Shaping a nanobody against Giardia intestinalis Pcc1

The surface that this nanobody covers on the transcription factor Pcc1 of Giardia intestinalis is largely helical, with a stretch of loop along one edge. Nonpolar side chains and small residues such as glycine and serine lie there among charged groups. All structures and binding changes described here are computational predictions, and none has been observed experimentally.

Target sequence: MSSGKHFSGALTLALSSSEEVDVLVKSLQGGVSLDAADTVTFSVEDTTVTVLIRASTLKQLRKMYGSYCEAADLVLETISRLGKTTIKN

Starting nanobody: QVQLVESGGGLVQAGGSLRLSCAASGSISGVFHAGWYRQAPGKQRELVATILPLDYILYADSVKGRFTISRDNAKNTVYLQMNSLKPEDTAVYYCRHVDNKDFSFSQYWGQGTQVTVSS

A model of the two together, with the target as the first chain:
């Protein structure tokens, strides 16, 4: 990738279980289409998920960060309300 | 700009079945969440079934084994098949879509469809 300005931010989510991590990471990965200049990297240590967001502009970074926060909030609320689940794949 | 229209509700006897549909008017891309909620008189709206990205499906304990959520992407339609209906399933059922197009988190609700299960 050609070098240029990039801007990054991270979300750190300390979760309760490996199942919760799996649901969250898969939901966030499956629910977003990225521009070629943007990247999102997921890393997991124990049950802590870090979402590293990289964008070519600060405006784009702000949009992505906000969207991932809202998406994570929705997924975690959904798991809390419904408990254990029927999973495809 | 997106409108959700529920259909398929009605009156049914206990043990019966209904199939709810939620059709989206217009193009939806980046669907993050499709779900069915219900609200019985005097109760708070509750999530019943949802499809998360990668077809990750969740159900409330009260409906597991009886209700099935599905979607037809070609028709922009989400379904709830309700079998073995009980009087306690009586409620207004609402569909919800959450879209994450261009990182713009938007949610849409249908108008609701009444389901009444008589004993």
């Amino acid at each position: 990738m050609s070098s240029g300005k990039h801007f990054s931010g991270a979300l750190t989510l300390a979760l309760s279980s490996s199942e919760e991590v799996d649901v969250l990471v898969k939901s966030l990965q499956g629910g977003v289409s990225l521009d070629a200049a943007d990247t999102v990297t997921f890393s997991v240590e124990d049950t802590t998920v870090t979402v590293l967001i990289r964008a070519s502009t600060l405006k784009q970074l702000r949009k992505m960060y906000g969207s991932y926060c809202e998406a994570a909030d929705l997924v975690l609320e959904t798991i809390s309300r419904l408990g254990k689940t029927t999973i495809k794949n | 700009q997106v409108q959700l229209v529920e259909s398929g509700g009605g009156l049914v006897q206990a043990g019966g079945s209904l199939r709810l549909s939620c059709a989206a008017s217009g193009s939806i891309s980046g669907v993050f969440h499709a779900g069915w909620y219900r609200q019985a008189p005097g109760k708070q709206r509750e999530l019943v079934a949802t499809i998360l990205p990668l077809d990750y499906i969740l159900y409330a304990d009260s409906v597991k084994g009886r209700f099935t959520i599905s979607r037809d992407n070609a028709k922009n339609t989400v379904y709830l098949q309700m079998n073995s209906l009980k009087p306690e399933d009586t409620a207004v059922y609402y569909c919800r879509h959450v879209d994450n197009k261009d990182f713009s988190f938007s949610q849409y609700w249908g108008q609701g469809t009444q389901v009444t299960v008589s004993s």

Residues are numbered sequentially along each chain, not by an antibody scheme. Every substitution is in the binder, and each candidate is built from and compared with the reference, the best design so far.

The first candidate carries p.Phe105Asn in CDR3, where the ring rests against target Glu70, Ala71 and Leu74. The variant is predicted to lose affinity. Asn105 hydrogen-bonds to Glu70 but reaches neither Ala71 nor Leu74, suggesting that one polar bond does not repay the loss of nonpolar contact.

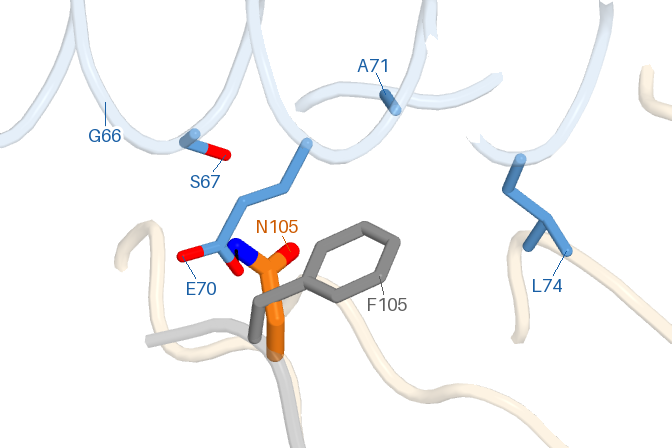
The p.Phe105Asn site beside target Glu70, Ala71 and Leu74, with the old side chain gray, the new one orange and target residues blue. Each close-up shows one of several predicted models, with close polar atoms joined by dashes; only those that persist from model to model count as bonds in the text.

The next combines p.Phe32Lys, p.Pro53Ser, p.Tyr56Ile and p.Phe105Glu. Binder Phe32, in CDR1, contacts target Ser27, Gly31, Ala71, Leu74 and Val75; in CDR2, Pro53 lies against target Ser27, Gly30 and Gly31, and Tyr56 against Val23. In the model this looks like a far worse binder than the reference, with no reliable placement on the target. Putting charges where two rings met nonpolar surface is a plausible cause, though no substitution is isolated.

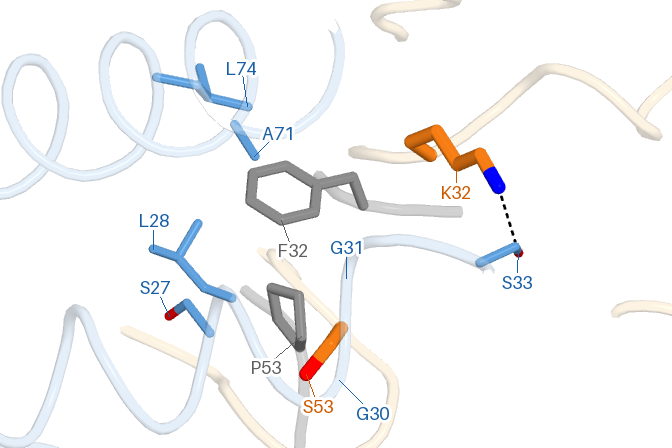
The p.Phe32Lys and p.Pro53Ser sites with target Ser27, Gly30, Gly31, Ala71 and Leu74.

With p.Tyr59Val, the change falls on a CDR2 residue that only grazes target Leu82 and Thr86. The prediction is no gain and no loss. Val59 still brushes Leu82, so the ring probably contributes little here.

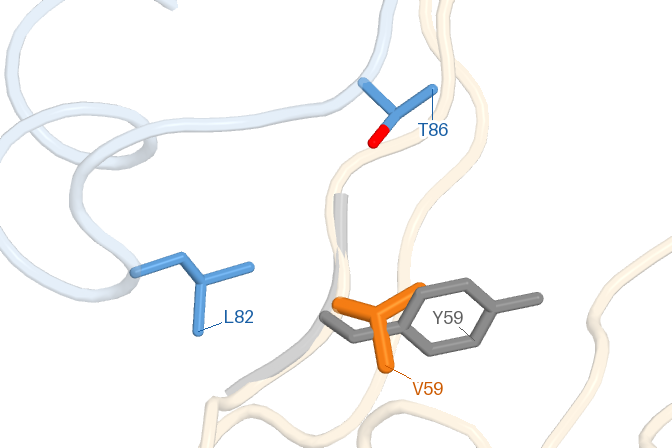
The p.Tyr59Val site with target Leu82 and Thr86.

Another candidate joins p.Pro53Arg, p.Ile57Tyr, p.Tyr59Met and p.Asn100Pro. Beyond the proline and tyrosine already described, it alters Ile57, which has no stable target contact, and CDR3 Asn100, which hydrogen-bonds to target Ser67. Checked in silico, it is a large downgrade, and its position on the target is uncertain. Arginine may be too bulky beside the target's glycines, or the new proline may distort CDR3.

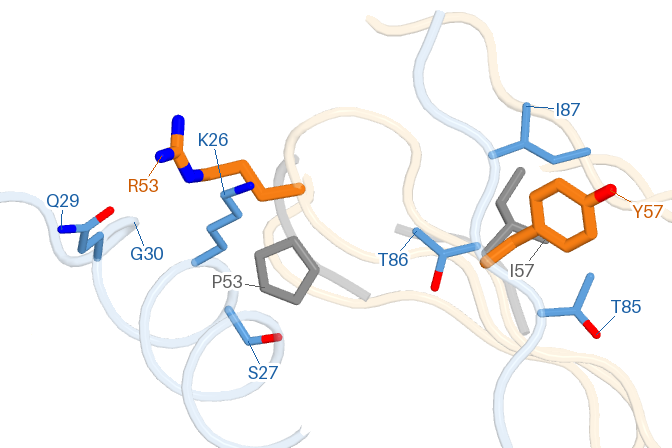
The p.Pro53Arg and p.Ile57Tyr sites with target Ser27, Gly30, Thr86 and Ile87.

In CDR3, p.Val98Glu replaces a side chain that touches target Leu74. Predicted binding is down. Glu98 still meets Leu74, but binder Phe105 no longer does. A carboxylate is probably ill suited to this nonpolar spot, where it would shed water without gaining a partner.

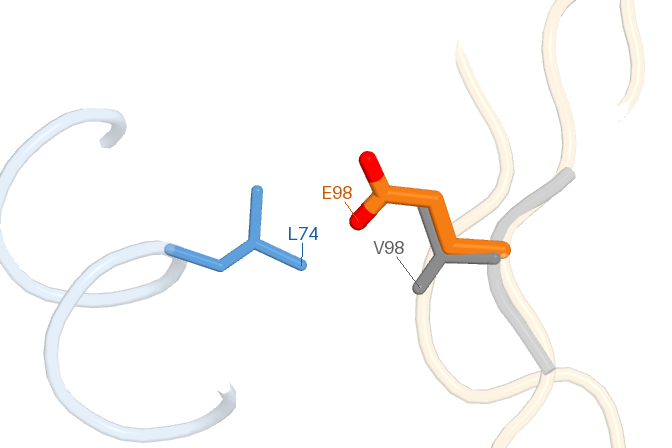
The p.Val98Glu site with target Leu74.

The substitutions p.Phe32Gln, p.Pro53Leu, p.Val98Phe and p.Phe103Ile come together. Three alter positions already described, while CDR3 Phe103 sits among target Val32, Lys63, Met64, Ser67 and Tyr68. The variant is expected to lose much of its affinity, and no dependable arrangement of the complex emerges. Removing two well-embedded rings may be responsible, but the four effects cannot be separated.

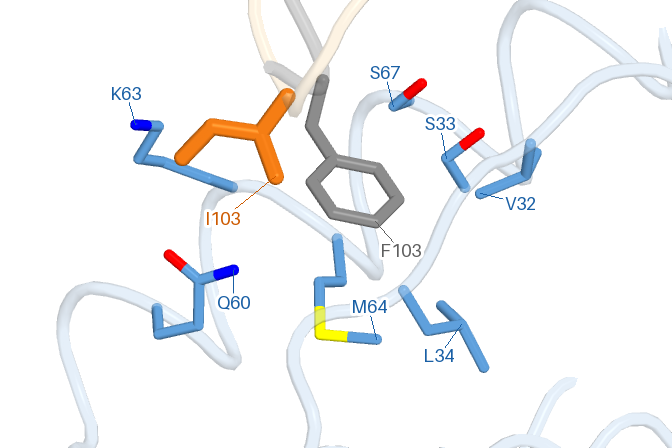
The p.Phe103Ile site, with the variant laid onto the earlier design's pose, beside target Val32, Lys63, Met64 and Ser67.

In CDR2, p.Leu54His changes a residue lying against target Lys26 and Gly30. The modelled variant looks neither better nor worse than the reference. His54 keeps the Lys26 contact and hydrogen-bonds to that residue's backbone, perhaps offsetting the loss of Gly30.

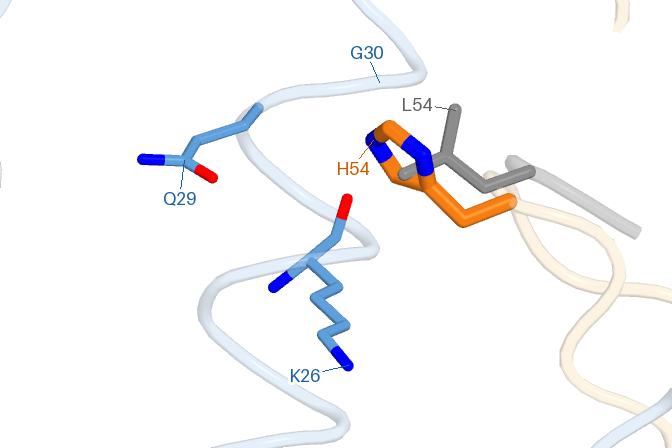
The p.Leu54His site with target Lys26, Gln29 and Gly30.

A further candidate combines p.Leu52Gly, p.Tyr56Gly, p.Leu58Val and p.Phe105Met. Binder Leu52 skims target Val23, Ser27 and Thr78, Leu58 meets Leu82, and the two rings contact Val23 and the Leu74 patch respectively. It is predicted to bind far worse and is dropped. No convincing pose is found; two glycines may loosen CDR2 while the set as a whole strips away nonpolar surface.

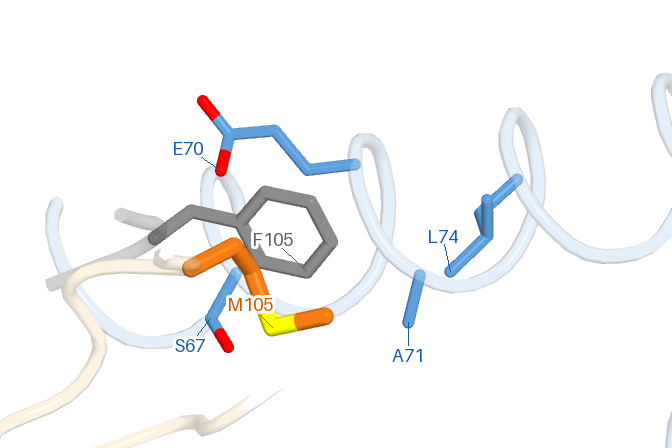
The p.Phe105Met site with target Ser67, Glu70, Ala71 and Leu74.

On its own, p.Phe103Val shrinks the residue lodged among target Val32, Lys63, Met64, Ser67 and Tyr68. Computationally, it is a downgrade. Val103 retains only Lys63 and Ser67, and the bond from binder Asn100 to Ser67 disappears. Although binder Tyr56 picks up target Asp22 and Lys26, valine seems too short to fill this site.

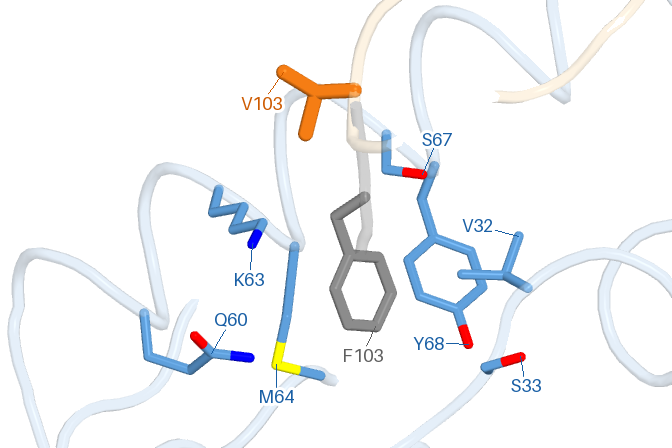
The p.Phe103Val site with target Val32, Lys63, Met64, Ser67 and Tyr68.

At the base of CDR3, p.Arg96His replaces a residue in marginal contact with target Leu74. Predicted binding is flat. His96 has no lasting target contact, which suggests that the arginine's was dispensable.

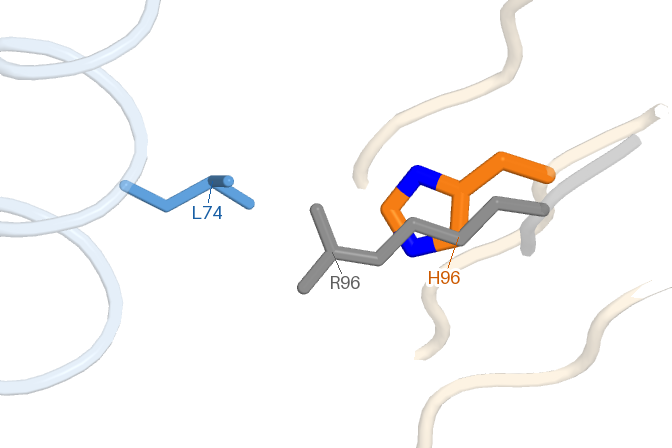
The p.Arg96His site with target Leu74.

With p.Phe105Gly, the side chain covering target Glu70, Ala71 and Leu74 is removed entirely. The variant is computed to lose affinity. Gly105 makes no stable contact, and binder Phe103 shifts toward Glu70 and Ala71, leaving target Lys63 and Met64. One ring apparently cannot serve both sites.

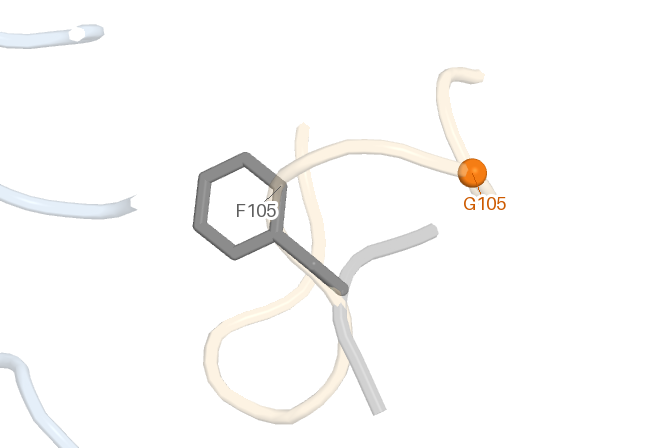
The p.Phe105Gly site, with the old binder laid onto the new pose and no target residue close enough to be drawn.

The substitution p.Ile57Val trims a CDR2 residue with no regular partner on the target. In the model it looks about as good a binder as the reference. Val57 touches target Ile87 and binder Thr50 gains Thr78 and Leu82, while binder Phe105 loses Leu74; these shifts may cancel.

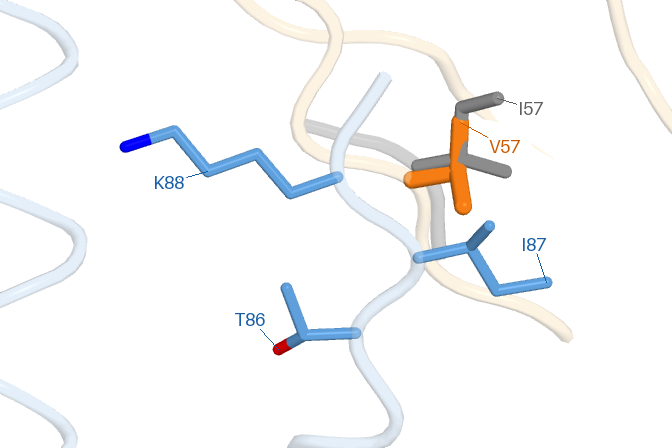
The p.Ile57Val site with target Thr86, Ile87 and Lys88.

Next, p.Phe103Tyr adds a hydroxyl to the ring beside target Val32, Lys63, Met64, Ser67 and Tyr68. It is predicted to bind better and becomes the reference. Tyr103 keeps most of these neighbours, trades Tyr68 for Leu34, and hydrogen-bonds to target Asp38 and the backbone of Asp35, while its own backbone bonds to Ser67. Binder Asp102 also forms a salt bridge with target Lys63. Tyrosine probably suits the site because its ring fills the nonpolar part and its hydroxyl reaches the polar loop beyond.

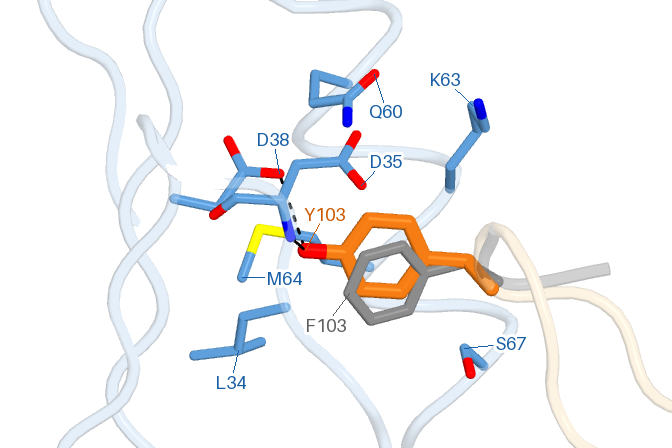
The p.Phe103Tyr site with target Leu34, Asp35, Asp38, Lys63, Met64 and Ser67.

In this reference, binder Tyr56 hydrogen-bonds to target Asp22 and also touches Val23 and Lys26; p.Tyr56Ile replaces it. The in silico result is an upgrade, and the substitution is carried forward. Ile56 gives up Asp22 but keeps Val23 and Lys26. A compact nonpolar side chain may fit them better, and an exposed hydrogen bond may be worth little. Its earlier appearance in a poorly performing set was thus no guide to its effect alone.

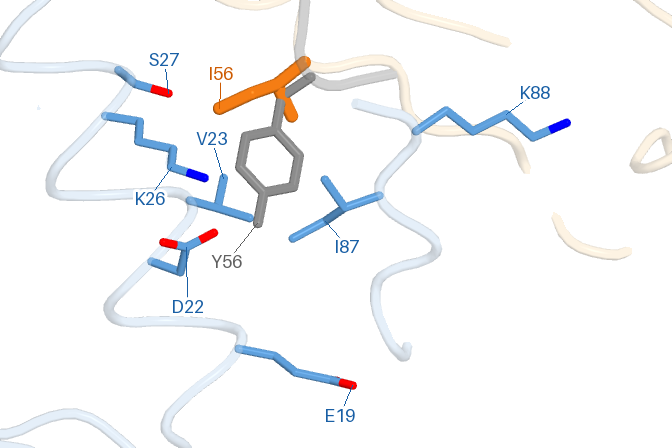
The p.Tyr56Ile site with target Asp22, Val23 and Lys26.

One candidate then combines p.Pro53Tyr, p.Leu54Met, p.Ile56Leu and p.Tyr103Trp. The three CDR2 residues cover target Val23, Lys26, Ser27, Gly30 and Gly31, while Tyr103 bonds to the target loop. Predicted binding is sharply down. Tyr53 loses Ser27, Met54 holds no stable contact, and Leu56 exchanges Lys26 for Ile87. Trp103 keeps the packing but none of the hydrogen bonds. Losses in either region could account for the decline.

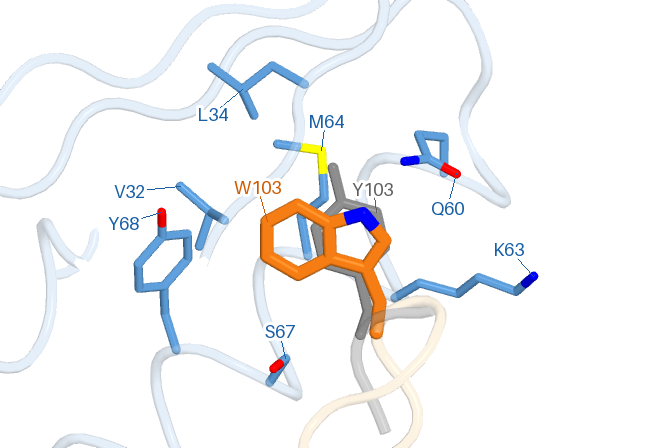
The p.Tyr103Trp site with target Val32, Leu34, Lys63, Met64, Ser67 and Tyr68.

Another combines p.Ser29Gly, p.His33Leu, p.Ile57Lys and p.Asn100Ile. In CDR1, Ser29 has no stable target contact and His33 only brushes target Thr78; Ile57 skims target Thr86, Ile87 and Lys88, and Asn100 bonds to Ser67. The variant is predicted to gain affinity and becomes the reference with all four substitutions. Ile100 now rests against target Val32, Leu33 lightly touches Leu74 and Thr78, and binder Thr50 gains Thr78, while Gly29 and Lys57 make no steady contact. Added nonpolar contact may explain the gain, but no single substitution can be credited.

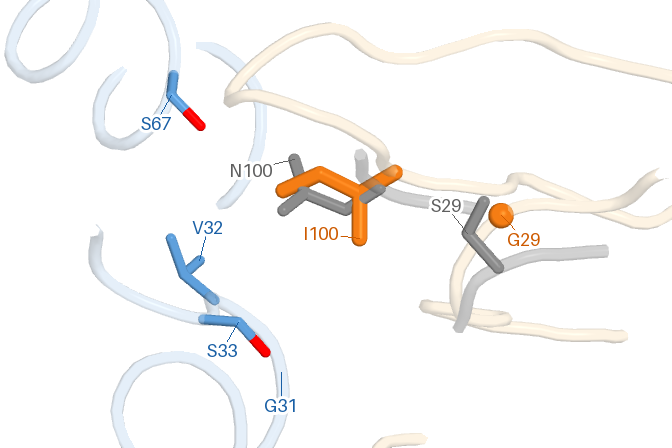
The p.Asn100Ile and p.Ser29Gly sites with target Gly31, Val32, Ser33 and Ser67.

With p.Phe32Ile, a branched side chain replaces the ring that now contacts target Gly31, Ala71, Leu74 and Val75. The modelled variant looks like a worse binder than the reference. Ile32 misses Val75, binder Phe105 loses Leu74, and the backbone bond from Tyr103 to target Ser67 goes. Binder Leu33 makes firmer contact, but the ring's greater reach seems to matter more.

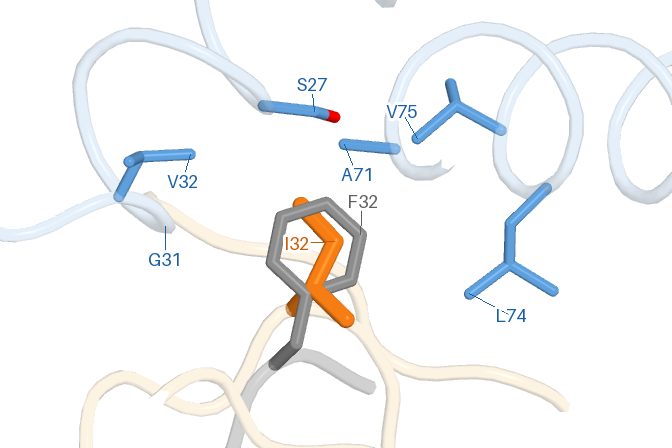
The p.Phe32Ile site with target Gly31, Ala71, Leu74 and Val75.

The substitutions p.Ile56Thr, p.Leu58Phe, p.Tyr59Trp and p.Tyr103Trp are applied together. In the reference, Ile56 meets target Val23 and Lys26, Leu58 meets Ile79, the Tyr59 backbone bonds to Thr85, and Tyr103 bonds to Asp35 and Asp38. The candidate is predicted to bind far worse and is set aside. Phe58 spreads over more of the target and Trp59 lies against Thr85 and Thr86, but Thr56 retains only faint contact. Trp103 lacks the bonds to the loop, and the salt bridge from binder Asp102 to target Lys63 is lost. These losses may outweigh the broader packing, though their shares are unknown.

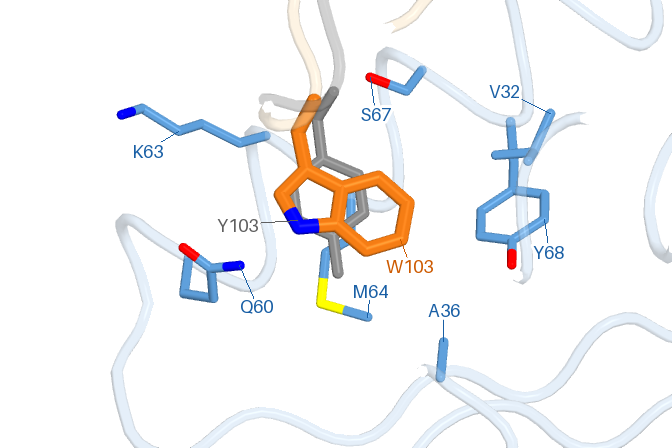
The p.Tyr103Trp site with target Val32, Ala36, Lys63, Met64, Ser67 and Tyr68.

The best design overall carries p.Ser29Gly, p.His33Leu, p.Tyr56Ile, p.Ile57Lys, p.Asn100Ile and p.Phe103Tyr. It is predicted to bind far better than the starting nanobody, and its interface is modelled with confidence.

Final nanobody: QVQLVESGGGLVQAGGSLRLSCAASGSIGGVFLAGWYRQAPGKQRELVATILPLDIKLYADSVKGRFTISRDNAKNTVYLQMNSLKPEDTAVYYCRHVDIKDYSFSQYWGQGTQVTVSS

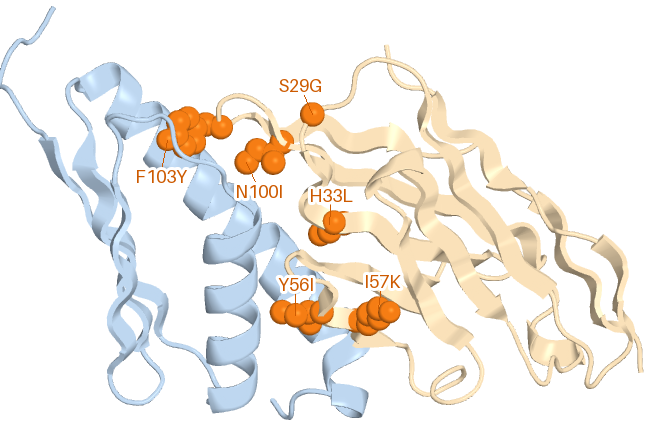
The whole final complex, with the target pale blue, the binder pale orange and side chains that differ from the start shown as orange spheres.

For this target, the predictions favor aromatic residues at three binder positions. Phe32 and Phe105 cover the nonpolar patch around target Ala71 and Leu74, while Tyr103 fills the site between target Val32 and Met64 and bonds to Asp35 and Asp38. They also favor isoleucine over tyrosine at binder position 56, against target Val23 and Lys26, and valine over glutamate at position 98. Binder Ile100 against target Val32 and Asp102 paired with Lys63 accompany improvements without being tested alone. Binder positions 54, 57, 59 and 96 tolerate the single substitutions tried, with no predicted gain. The predictions argue against shrinking the three rings or placing charge beside target Leu74. They also counsel caution in replacing binder Pro53 or putting tryptophan at 103, although those changes appear only within larger sets.